Designing an antibody against a DUF5666 domain-containing protein

The target is a DUF5666 domain-containing protein from a Pseudomonadota bacterium, possibly just one domain of it, and the binder is an antibody Fv.

Target sequence: MFNRKGALLSLSLLLTAPLAVAHHSTANFDQTKEQTITGVVSYFAFTNPHSYIDLEATADPQSGKAEPYKVFAPGRVLLIRYDWLLPDLKAGDKVTITGAPDRKDPHFMYLKSITFASGKVWQRSQQIPE

Starting antibody: VH: DVQLQESGPSLVKPSQTLSLTCSVTGDSVTSNEWSWIRKFPGNRLEYMGYVSQSGSAYYNPSLKSRISITRDTSKNQYYLDLNSVTTEDTATYYCANYNGYYWGQGTLVTVSA VL: DIVLTQSPATLSVTPGNSVSLSCRASQSIDLFLHWYQQKSHESPRLLIKAAGFRMSGIPSRFSGSGSGTDFTLSINSVETEDFGMYFCQQYYSEPWTFGGGTKLEIK

Backbone model:
């Protein structure tokens, strides 16, 4: 599981878990389901082979309680190719994210769409390999 | 399919405000980010600014307080206002979406006394 | 501001030959580079987005390569309709800027 916030890495097992095989993680998401969360971005990793967004969000606007979520996204090259620009997302932005929940823990998601603070909507193209 | 068309004066006197309209068809003016780009004599292109889907605008610092980009959702149009023009503002002006997929045909604006 | 330097300023070529156009950025712009074609009396046309992604409808003889600071637009077997101006544009950091252009002309 990707929990990159710094000080927690002291027991980072196999850390370079490289590489391509870690990508079986897209199979860990139930692509037949989706959930929508709204919250504030705490960190955006704009990287290959996957990008990810950490945010404090809620799936239930009535709860009022934000929880940490991690949303995986296509890698940097694919985001650039499909019109994700650097000004679109920064830490502190309020966003709405729809994605496929992880089969074991719905606080991990795979991005299907995001509404940025600007109002721009980015949707994952079906042409992007899972 | 998205089409953009510039309209406005072809001649503006120095110190006046240059005002251009871009008419958008095939998309809502609120569903994209819309920009103005100009091409000077000598083939130099300048990205002037854009208006976001939320209505916020970004302006090139070289134009600072002279530029305003606004939109009218009821007419499906967006606008350029460039204040206090000089002959150095003579250029062909293009409307486009902010990542360059759609362009108008361009309109030449000459600033001359 | 990020400066894009295009070279050569003018490139003369006999149809059927291949050419490469250079765009160099004053700092890394990652993959945030567009290539445009502008023929006489026309609007710019986006050829290549994101350094190497050819737009739909653009002939396969056009290709883009590079990342960071050095970028190339290649045209294999130039055709007569390819003559005109070619511009690169960075969209990494605002203000977004264009290169000075390369004029592709018949030899």
């Amino acid at each position: 599981m990707f929990n990159r916030k710094g000080a927690l890495l002291s027991l980072s097992l196999l850390l370079t878990a490289p590489l391509a095989v870690a990508h079986h993680s897209t199979a860990n998401f139930d692509q037949t389901k989706e959930q929508t969360i709204t919250g504030v971005v705490s960190y955006f990793a704009f990287t290959n082979p996957h990008s990810y967004i950490d945010l404090e969000a809620t799936a239930d606007p009535q709860s009022g309680k934000a929880e940490p979520y991690k949303v995986f996204a296509p890698g940097r090259v694919l985001l650039i190719r499909y019109d994700w620009l650097l000004p679109d997302l920064k830490a502190g932005d309020k966003v709405t994210i729809t994605g496929a929940p992880d089969r074991k823990d719905p606080h991990f998601m795979y991005l299907k769409s995001i509404t940025f603070a600007s109002g721009k909507v980015w949707q994952r193209s079906q042409q992007i390999p899972e | 399919d998205v089409q953009l068309q510039e309209s406005g004066p072809s001649l503006v006197k120095p110190s006046q405000t240059l005002s251009l309209t871009c008419s958008v068809t095939g998309d809502s003016v609120t569903s994209n980010e819309w920009s103005w780009i100009r091409k000077f004599p000598g083939n130099r292109l300048e990205y002037m600014g854009y208006v976001s889907q939320s209505g916020s605008a970004y302006y090139n610092p070289s134009l600072k307080s002279r530029i305003s980009i606004t939109r009218d959702t009821s007419k499906n149009q967006y606008y350029l206002d460039l204040n206090s023009v000089t002959t150095e503002d003579t250029a062909t002006y293009y409307c486009a979406n902010y990542n360059g997929y759609y362009w108008g045909q361009g309109t030449l604006v000459t600033v001359s006394a | 501001d990020i400066v894009l330097t295009q070279s050569p300023a003018t490139l003369s070529v006999t149809p059927g030959n291949s050419v490469s156009l250079s765009c160099r950025a004053s700092q890394s712009i990652d993959l945030f580079l567009h290539w445009y074609q502008q023929k006489s009396h026309e609007s710019p046309r986006l050829l290549i987005k994101a350094a190497g992604f050819r737009m739909s409808g653009i002939p396969s003889r056009f290709s883009g390569s590079g990342s960071g600071t050095d970028f190339t637009l290649s045209i294999n077997s130039v055709e007569t309709e390819d003559f005109g101006m070619y511009f690169c544009q960075q969209y990494y950091s605002e203000p977004w800027t264009f290169g000075g252009g390369t004029k592709l002309e018949i030899k």

The target site includes a helical stretch bearing Arg76, Val77, Ile80 and Arg81, a loop from Asp83 to Asp88, Phe46, and a segment from Ser118 that runs into a strand at Gly119, Lys120 and Val121. Antibody residues are labelled heavy-chain or light-chain and numbered sequentially along each chain; the residues they contact belong to the target. Every structure and shift in binding here is computed, not measured. Each design is built on and compared with the running best, initially the starting antibody.

What does heavy-chain Asn99Gln do to a CDR-H3 residue that only grazes Asp83? It is expected to reduce affinity, so the starting antibody stays. Glutamine also only grazes Asp83, while neighbouring heavy-chain Tyr98 loses its hydrogen bonds to Asp88 and Lys120. The longer side chain may unsettle the loop.

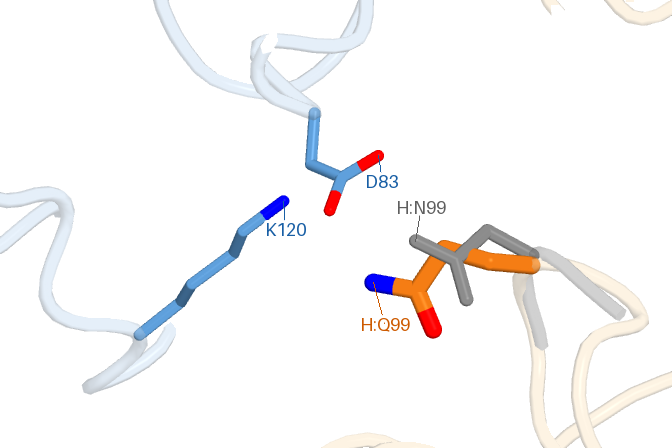
Heavy-chain Asn99Gln near Asp83 and Lys120, with the old side chain gray, the new one orange and target residues blue. Only one of the repeated predictions is pictured each time, with dashes for its possible hydrogen bonds; the discussion ignores those that don't recur across predictions.

How does heavy-chain Ser52Arg/light-chain Tyr91Leu fare, when the serine brushes Ser118 and the tyrosine rests against Leu85? The pair is expected to enhance affinity and becomes the running best. Both new residues keep much the same contacts, and heavy-chain Tyr98 loses its bond to Asp88, so the contacts do not explain the gain. Leucine may fit Leu85 more comfortably, but neither change can claim the credit alone.

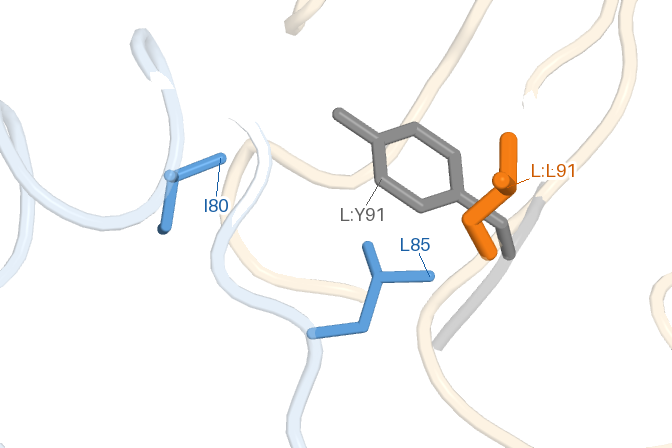
Light-chain Tyr91Leu with the target's Ile80 and Leu85.

What follows from heavy-chain Tyr50Asp/light-chain Leu31Ile, given that the tyrosine has no lasting target contact and the leucine lies against Val77 and Ile80? Expected affinity is about the same, and the running best stands. Aspartate also stays out of contact, and isoleucine, similarly sized and nonpolar, covers the same patch. Small gains and losses of contact elsewhere may cancel.

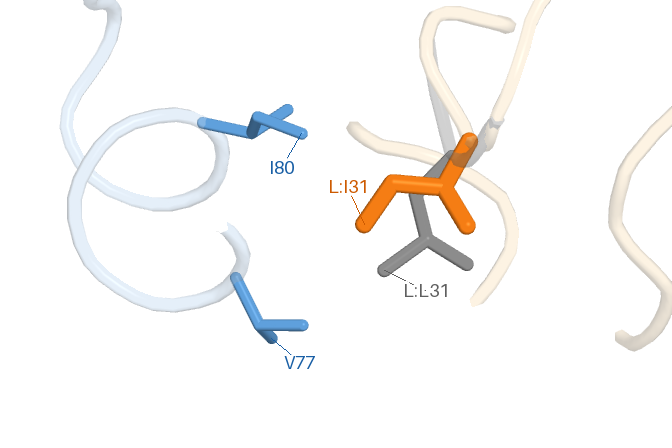
Light-chain Leu31Ile with the target's Val77 and Ile80.

And light-chain Gly52Asp/Tyr92Arg, where the glycine makes no steady contact and the tyrosine leans on Leu86? These changes are expected to enhance affinity, and both are carried forward. Asp52 forms a salt bridge with Arg81, while Arg92 lies against Pro87 and pairs with Asp88. The matched charges plausibly outweigh a lost bridge between light-chain Lys49 and Asp83, though their separate shares are unknown.

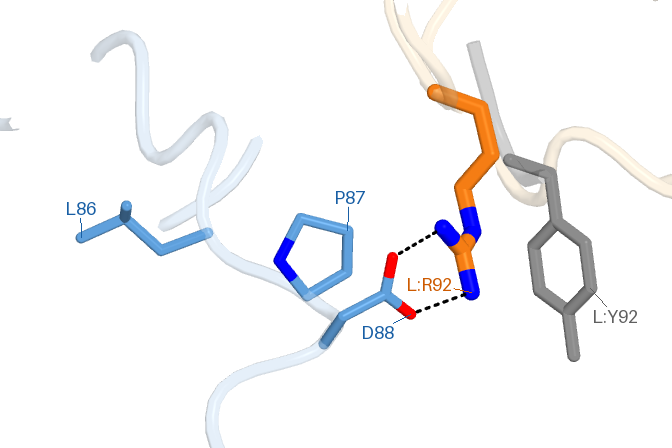
Light-chain Tyr92Arg with the target's Leu86, Pro87 and Asp88.

Heavy-chain Tyr98 sits against Leu85, and light-chain Asp30 forms a salt bridge with Arg76, so what comes of heavy-chain Tyr98Ser/light-chain Asp30Arg? A large reduction in affinity is expected, and the design is dropped. No reliable bound structure emerges, so new contacts cannot be read. Losing an aromatic ring and setting a positive charge beside Arg76 could each contribute.

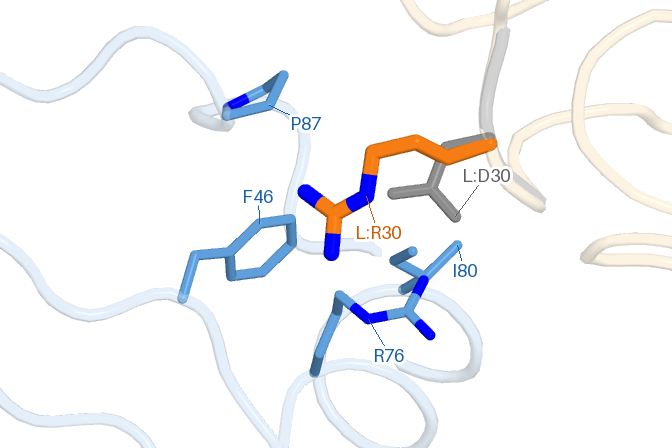
Light-chain Asp30Arg, overlaid on the earlier design's pose, with the target's Phe46, Arg76, Ile80 and Pro87.

What does light-chain Leu31Ile do by itself at the contact with Val77 and Ile80? It is expected to leave affinity essentially unchanged and is not adopted. Isoleucine meets both residues, suggesting that this patch accepts either branching pattern.

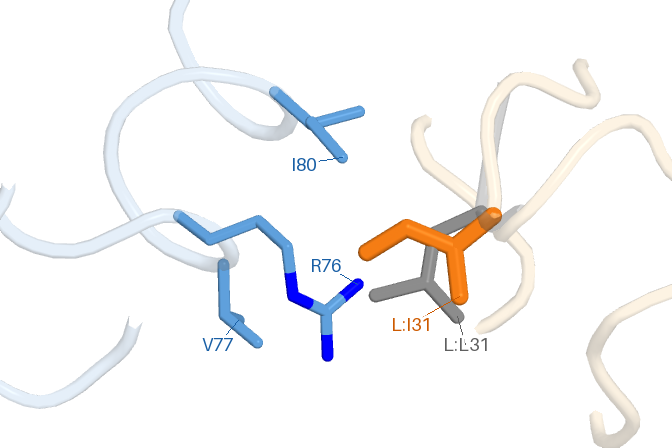
Light-chain Leu31Ile with the target's Arg76, Val77 and Ile80.

What happens with light-chain Asp30Ser, at the salt bridge to Arg76? This single change is expected to reduce affinity sharply and is set aside. Serine only skims Arg76 and Ile80. Since even a neutral replacement is costly, the negative charge itself appears important, which also fits the design containing Asp30Arg.

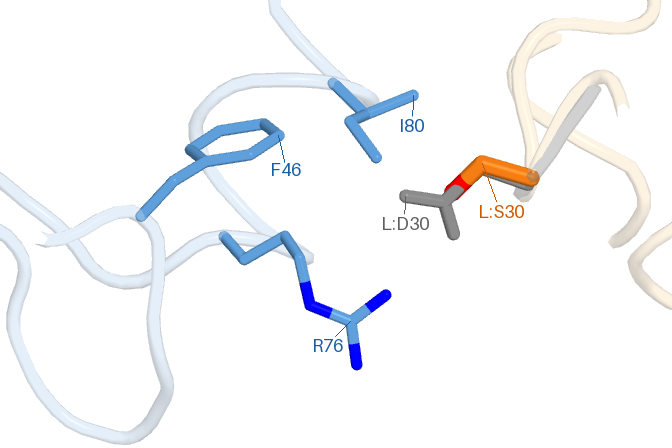
Light-chain Asp30Ser with the target's Phe46, Arg76 and Ile80.

How does light-chain Trp96Val affect a position whose ring presses on Leu85? It is expected to enhance affinity, giving a new running best. Valine contacts Leu86 instead, as heavy-chain Tyr50 now does, and heavy-chain Glu33 reaches Lys120 and the Val121 backbone. Light-chain Arg92 gives up its bridge to Asp88. Removing the bulky ring probably lets the target loop settle between the two chains.

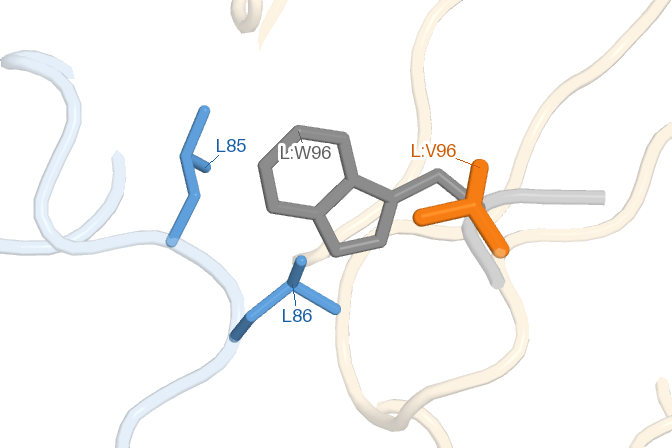
Light-chain Trp96Val with the target's Leu85 and Leu86.

Heavy-chain Glu33 now touches Lys120 and hydrogen-bonds to the Val121 backbone, while light-chain Leu91 meets Leu85 and shares a backbone hydrogen bond with Leu86. What about heavy-chain Glu33Asp/light-chain Leu91Ile? The pair is expected to reduce affinity greatly and is not kept. Asp33 forms a salt bridge with Lys120 and Ile91 still meets Leu85, but both backbone bonds vanish, as do the contacts of heavy-chain Tyr50 and Tyr98 with Leu86. Shorter reach or altered branching could be responsible.

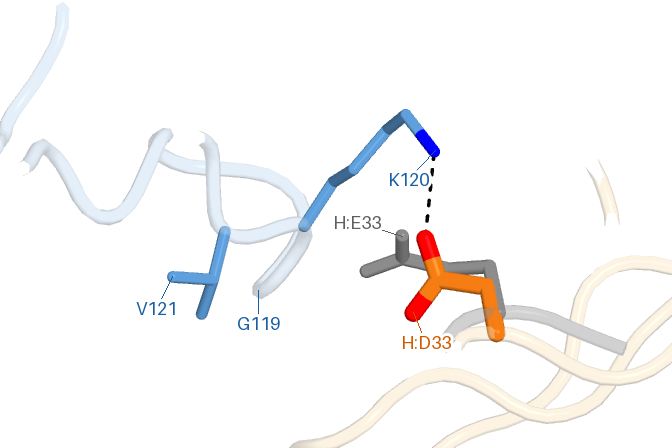
Heavy-chain Glu33Asp with the target's Gly119, Lys120 and Val121.

What of heavy-chain Tyr50Thr/light-chain Leu31Ile, with the tyrosine now on Leu86 and the leucine still on Val77 and Ile80? Expected affinity falls steeply, so the running best holds. Isoleucine keeps its contacts, but threonine makes no steady one. Because Leu31Ile was neutral earlier, the missing ring is the likelier cause. Tyr50 may have been replaceable before because it had no partner then.

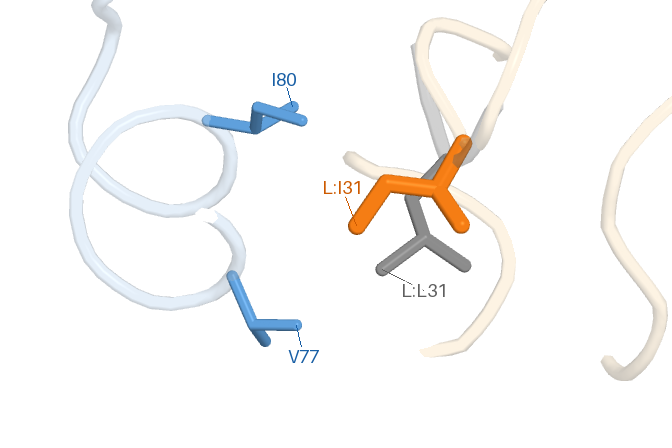
Light-chain Leu31Ile with the target's Val77 and Ile80.

What if light-chain Leu91Tyr restores the starting residue at the contact with Leu85 and the Leu86 backbone? The reversion is expected to reduce affinity substantially and is discarded. Tyrosine loses both interactions and only grazes Ile80. Heavy-chain Tyr50 leaves Leu86, and heavy-chain Ser54 loses its backbone bond to Gly119. The ring seems too bulky for this arrangement, with effects reaching across the interface.

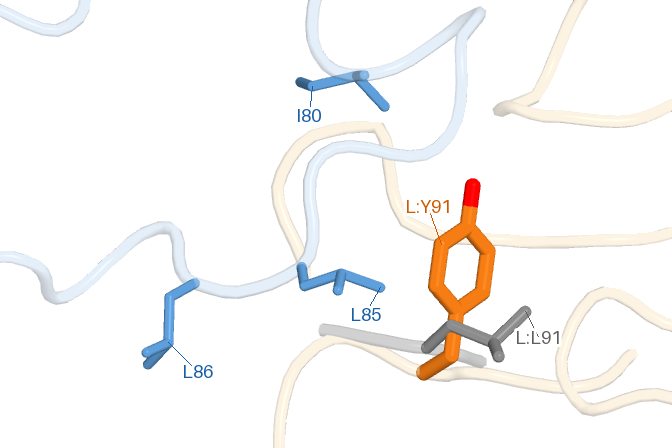
Light-chain Leu91Tyr with the target's Ile80, Leu85 and Leu86.

How does heavy-chain Ser56Thr/light-chain Leu91Ala turn out, when the serine hydrogen-bonds to the Ser118 backbone and the leucine holds Leu85 and Leu86? It is expected to reduce affinity by a wide margin, and neither change is kept. Threonine merely brushes Ser118, alanine hardly reaches Leu85, and both hydrogen bonds are gone. Alanine may be too small to seat the loop, although the threonine could share the blame.

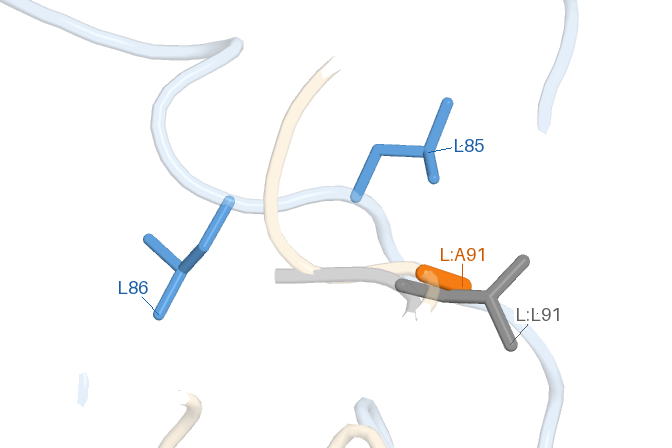
Light-chain Leu91Ala with the target's Leu85 and Leu86.

What does heavy-chain Glu33Asp/light-chain Leu91Tyr do to the contacts with Lys120 and Val121 on one side and Leu85 and Leu86 on the other? Again a large reduction in affinity is expected, leaving the running best in place. Aspartate has no lasting contact, and tyrosine just skims Ile80. Leu91Tyr was costly alone, so this says little about Glu33Asp.

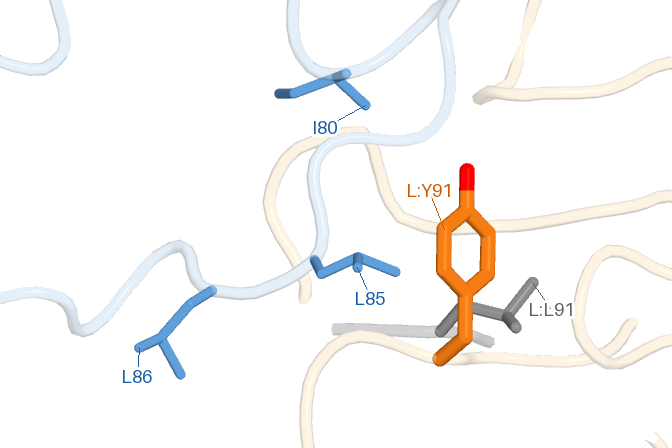
Light-chain Leu91Tyr with the target's Ile80, Leu85 and Leu86.

And light-chain Leu91Phe/Arg92Tyr, with the leucine at Leu85 and Leu86 and the arginine against Pro87? These changes are expected to reduce affinity markedly and are dropped. Tyr92 keeps the Pro87 contact, but Phe91 only brushes Ile80, Trp84 and Leu85 and lacks the backbone bond. The resemblance to Leu91Tyr points to the ring rather than its hydroxyl, though losing the arginine may also matter.

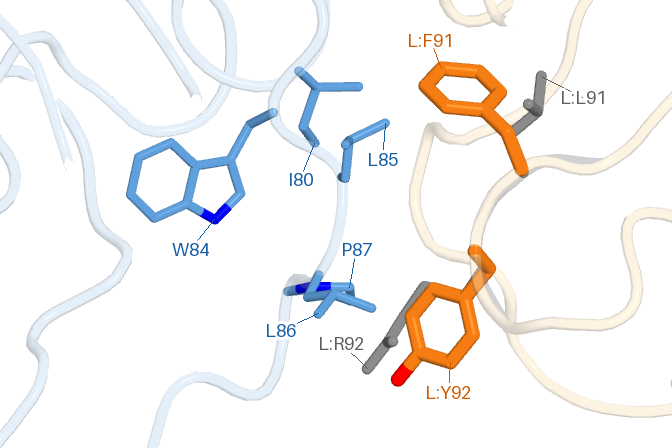
Light-chain Leu91Phe/Arg92Tyr with the target's Ile80, Trp84, Leu85, Leu86 and Pro87.

Heavy-chain Gln53 touches Val121, and light-chain Ala50 nestles against Ile80 and Arg81, so how does heavy-chain Gln53His/light-chain Ala50Val fare? Much lower affinity is expected, and the running best remains. Histidine keeps Val121, but valine retains only Ile80. Light-chain Leu31 also loses Val77, and heavy-chain Asn99 stops resting against Asp83. Valine may push the helix away, but the two changes are not separated.

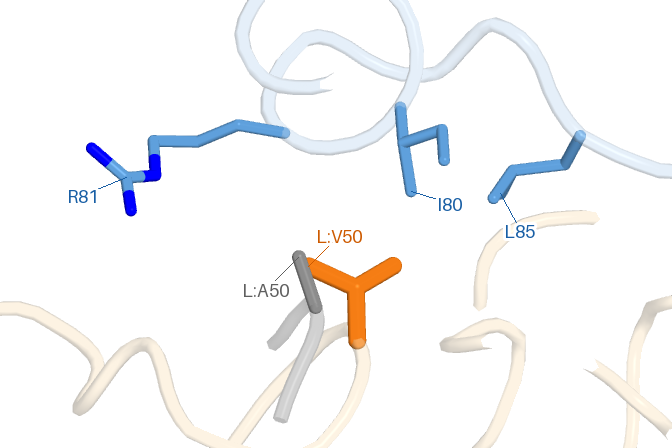
Light-chain Ala50Val with the target's Ile80, Arg81 and Leu85.

What results from heavy-chain Glu33Asp/light-chain Leu31Phe, where the glutamate meets Lys120 and Val121 and the leucine covers Val77 and Ile80? The design is expected to reduce affinity heavily and is not adopted. Its bound structure is too uncertain to yield contacts. A ring may crowd a patch that accepts leucine and isoleucine, or the shorter acid may fall short of Val121.

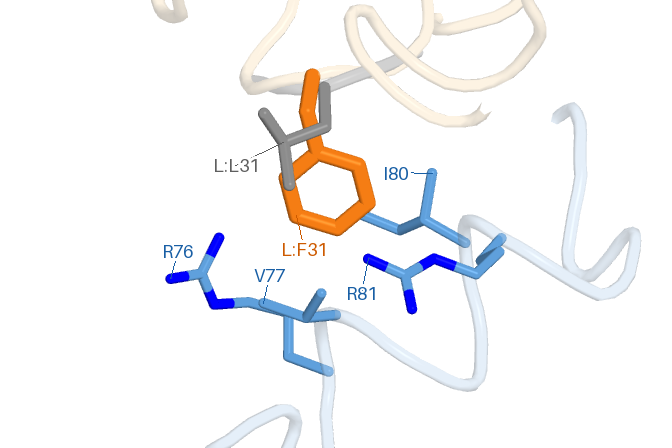
Light-chain Leu31Phe, overlaid on the earlier design's pose, with the target's Arg76, Val77, Ile80 and Arg81.

The best design overall carries heavy-chain Ser52Arg and light-chain Gly52Asp/Tyr91Leu/Tyr92Arg/Trp96Val. It is expected to enhance affinity greatly over the starting antibody, and its interface is predicted with confidence.

Final antibody: VH: DVQLQESGPSLVKPSQTLSLTCSVTGDSVTSNEWSWIRKFPGNRLEYMGYVRQSGSAYYNPSLKSRISITRDTSKNQYYLDLNSVTTEDTATYYCANYNGYYWGQGTLVTVSA VL: DIVLTQSPATLSVTPGNSVSLSCRASQSIDLFLHWYQQKSHESPRLLIKAADFRMSGIPSRFSGSGSGTDFTLSINSVETEDFGMYFCQQLRSEPVTFGGGTKLEIK

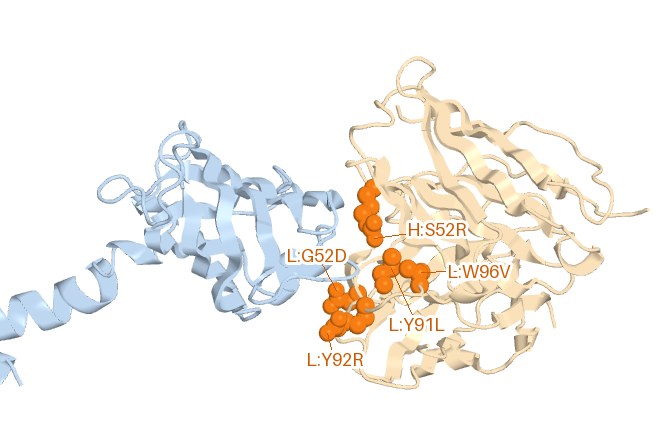
The whole final complex, with the target pale blue, the antibody pale orange and side chains that differ from the start as orange spheres.

At the target's helix, the predictions favor acids facing the arginines: light-chain Asp30 at Arg76 and, less certainly, light-chain Asp52 at Arg81. Val77 and Ile80 suit leucine or isoleucine at light-chain 31, with a small alanine at light-chain 50.

Around Leu85 and Leu86, they favor closely fitted nonpolar side chains: leucine at light-chain 91, valine rather than tryptophan at light-chain 96, and tyrosines at heavy-chain 50 and 98. Heavy-chain Asn99 and Tyr101 supply hydrogen bonds to Asp83. Along Ser118 to Val121, the favored design hydrogen-bonds to the target backbone through heavy-chain Glu33, Ser54 and Ser56, with heavy-chain Arg52 lying alongside.

The predictions argue most clearly against removing the charge at light-chain 30, placing a ring at light-chain 91 or lengthening heavy-chain Asn99. Shortening heavy-chain Glu33 or enlarging light-chain Ala50 also looks risky, though only in paired changes. Extra salt bridges appear to be poor compensation for disturbing the fit around Leu85 and Leu86.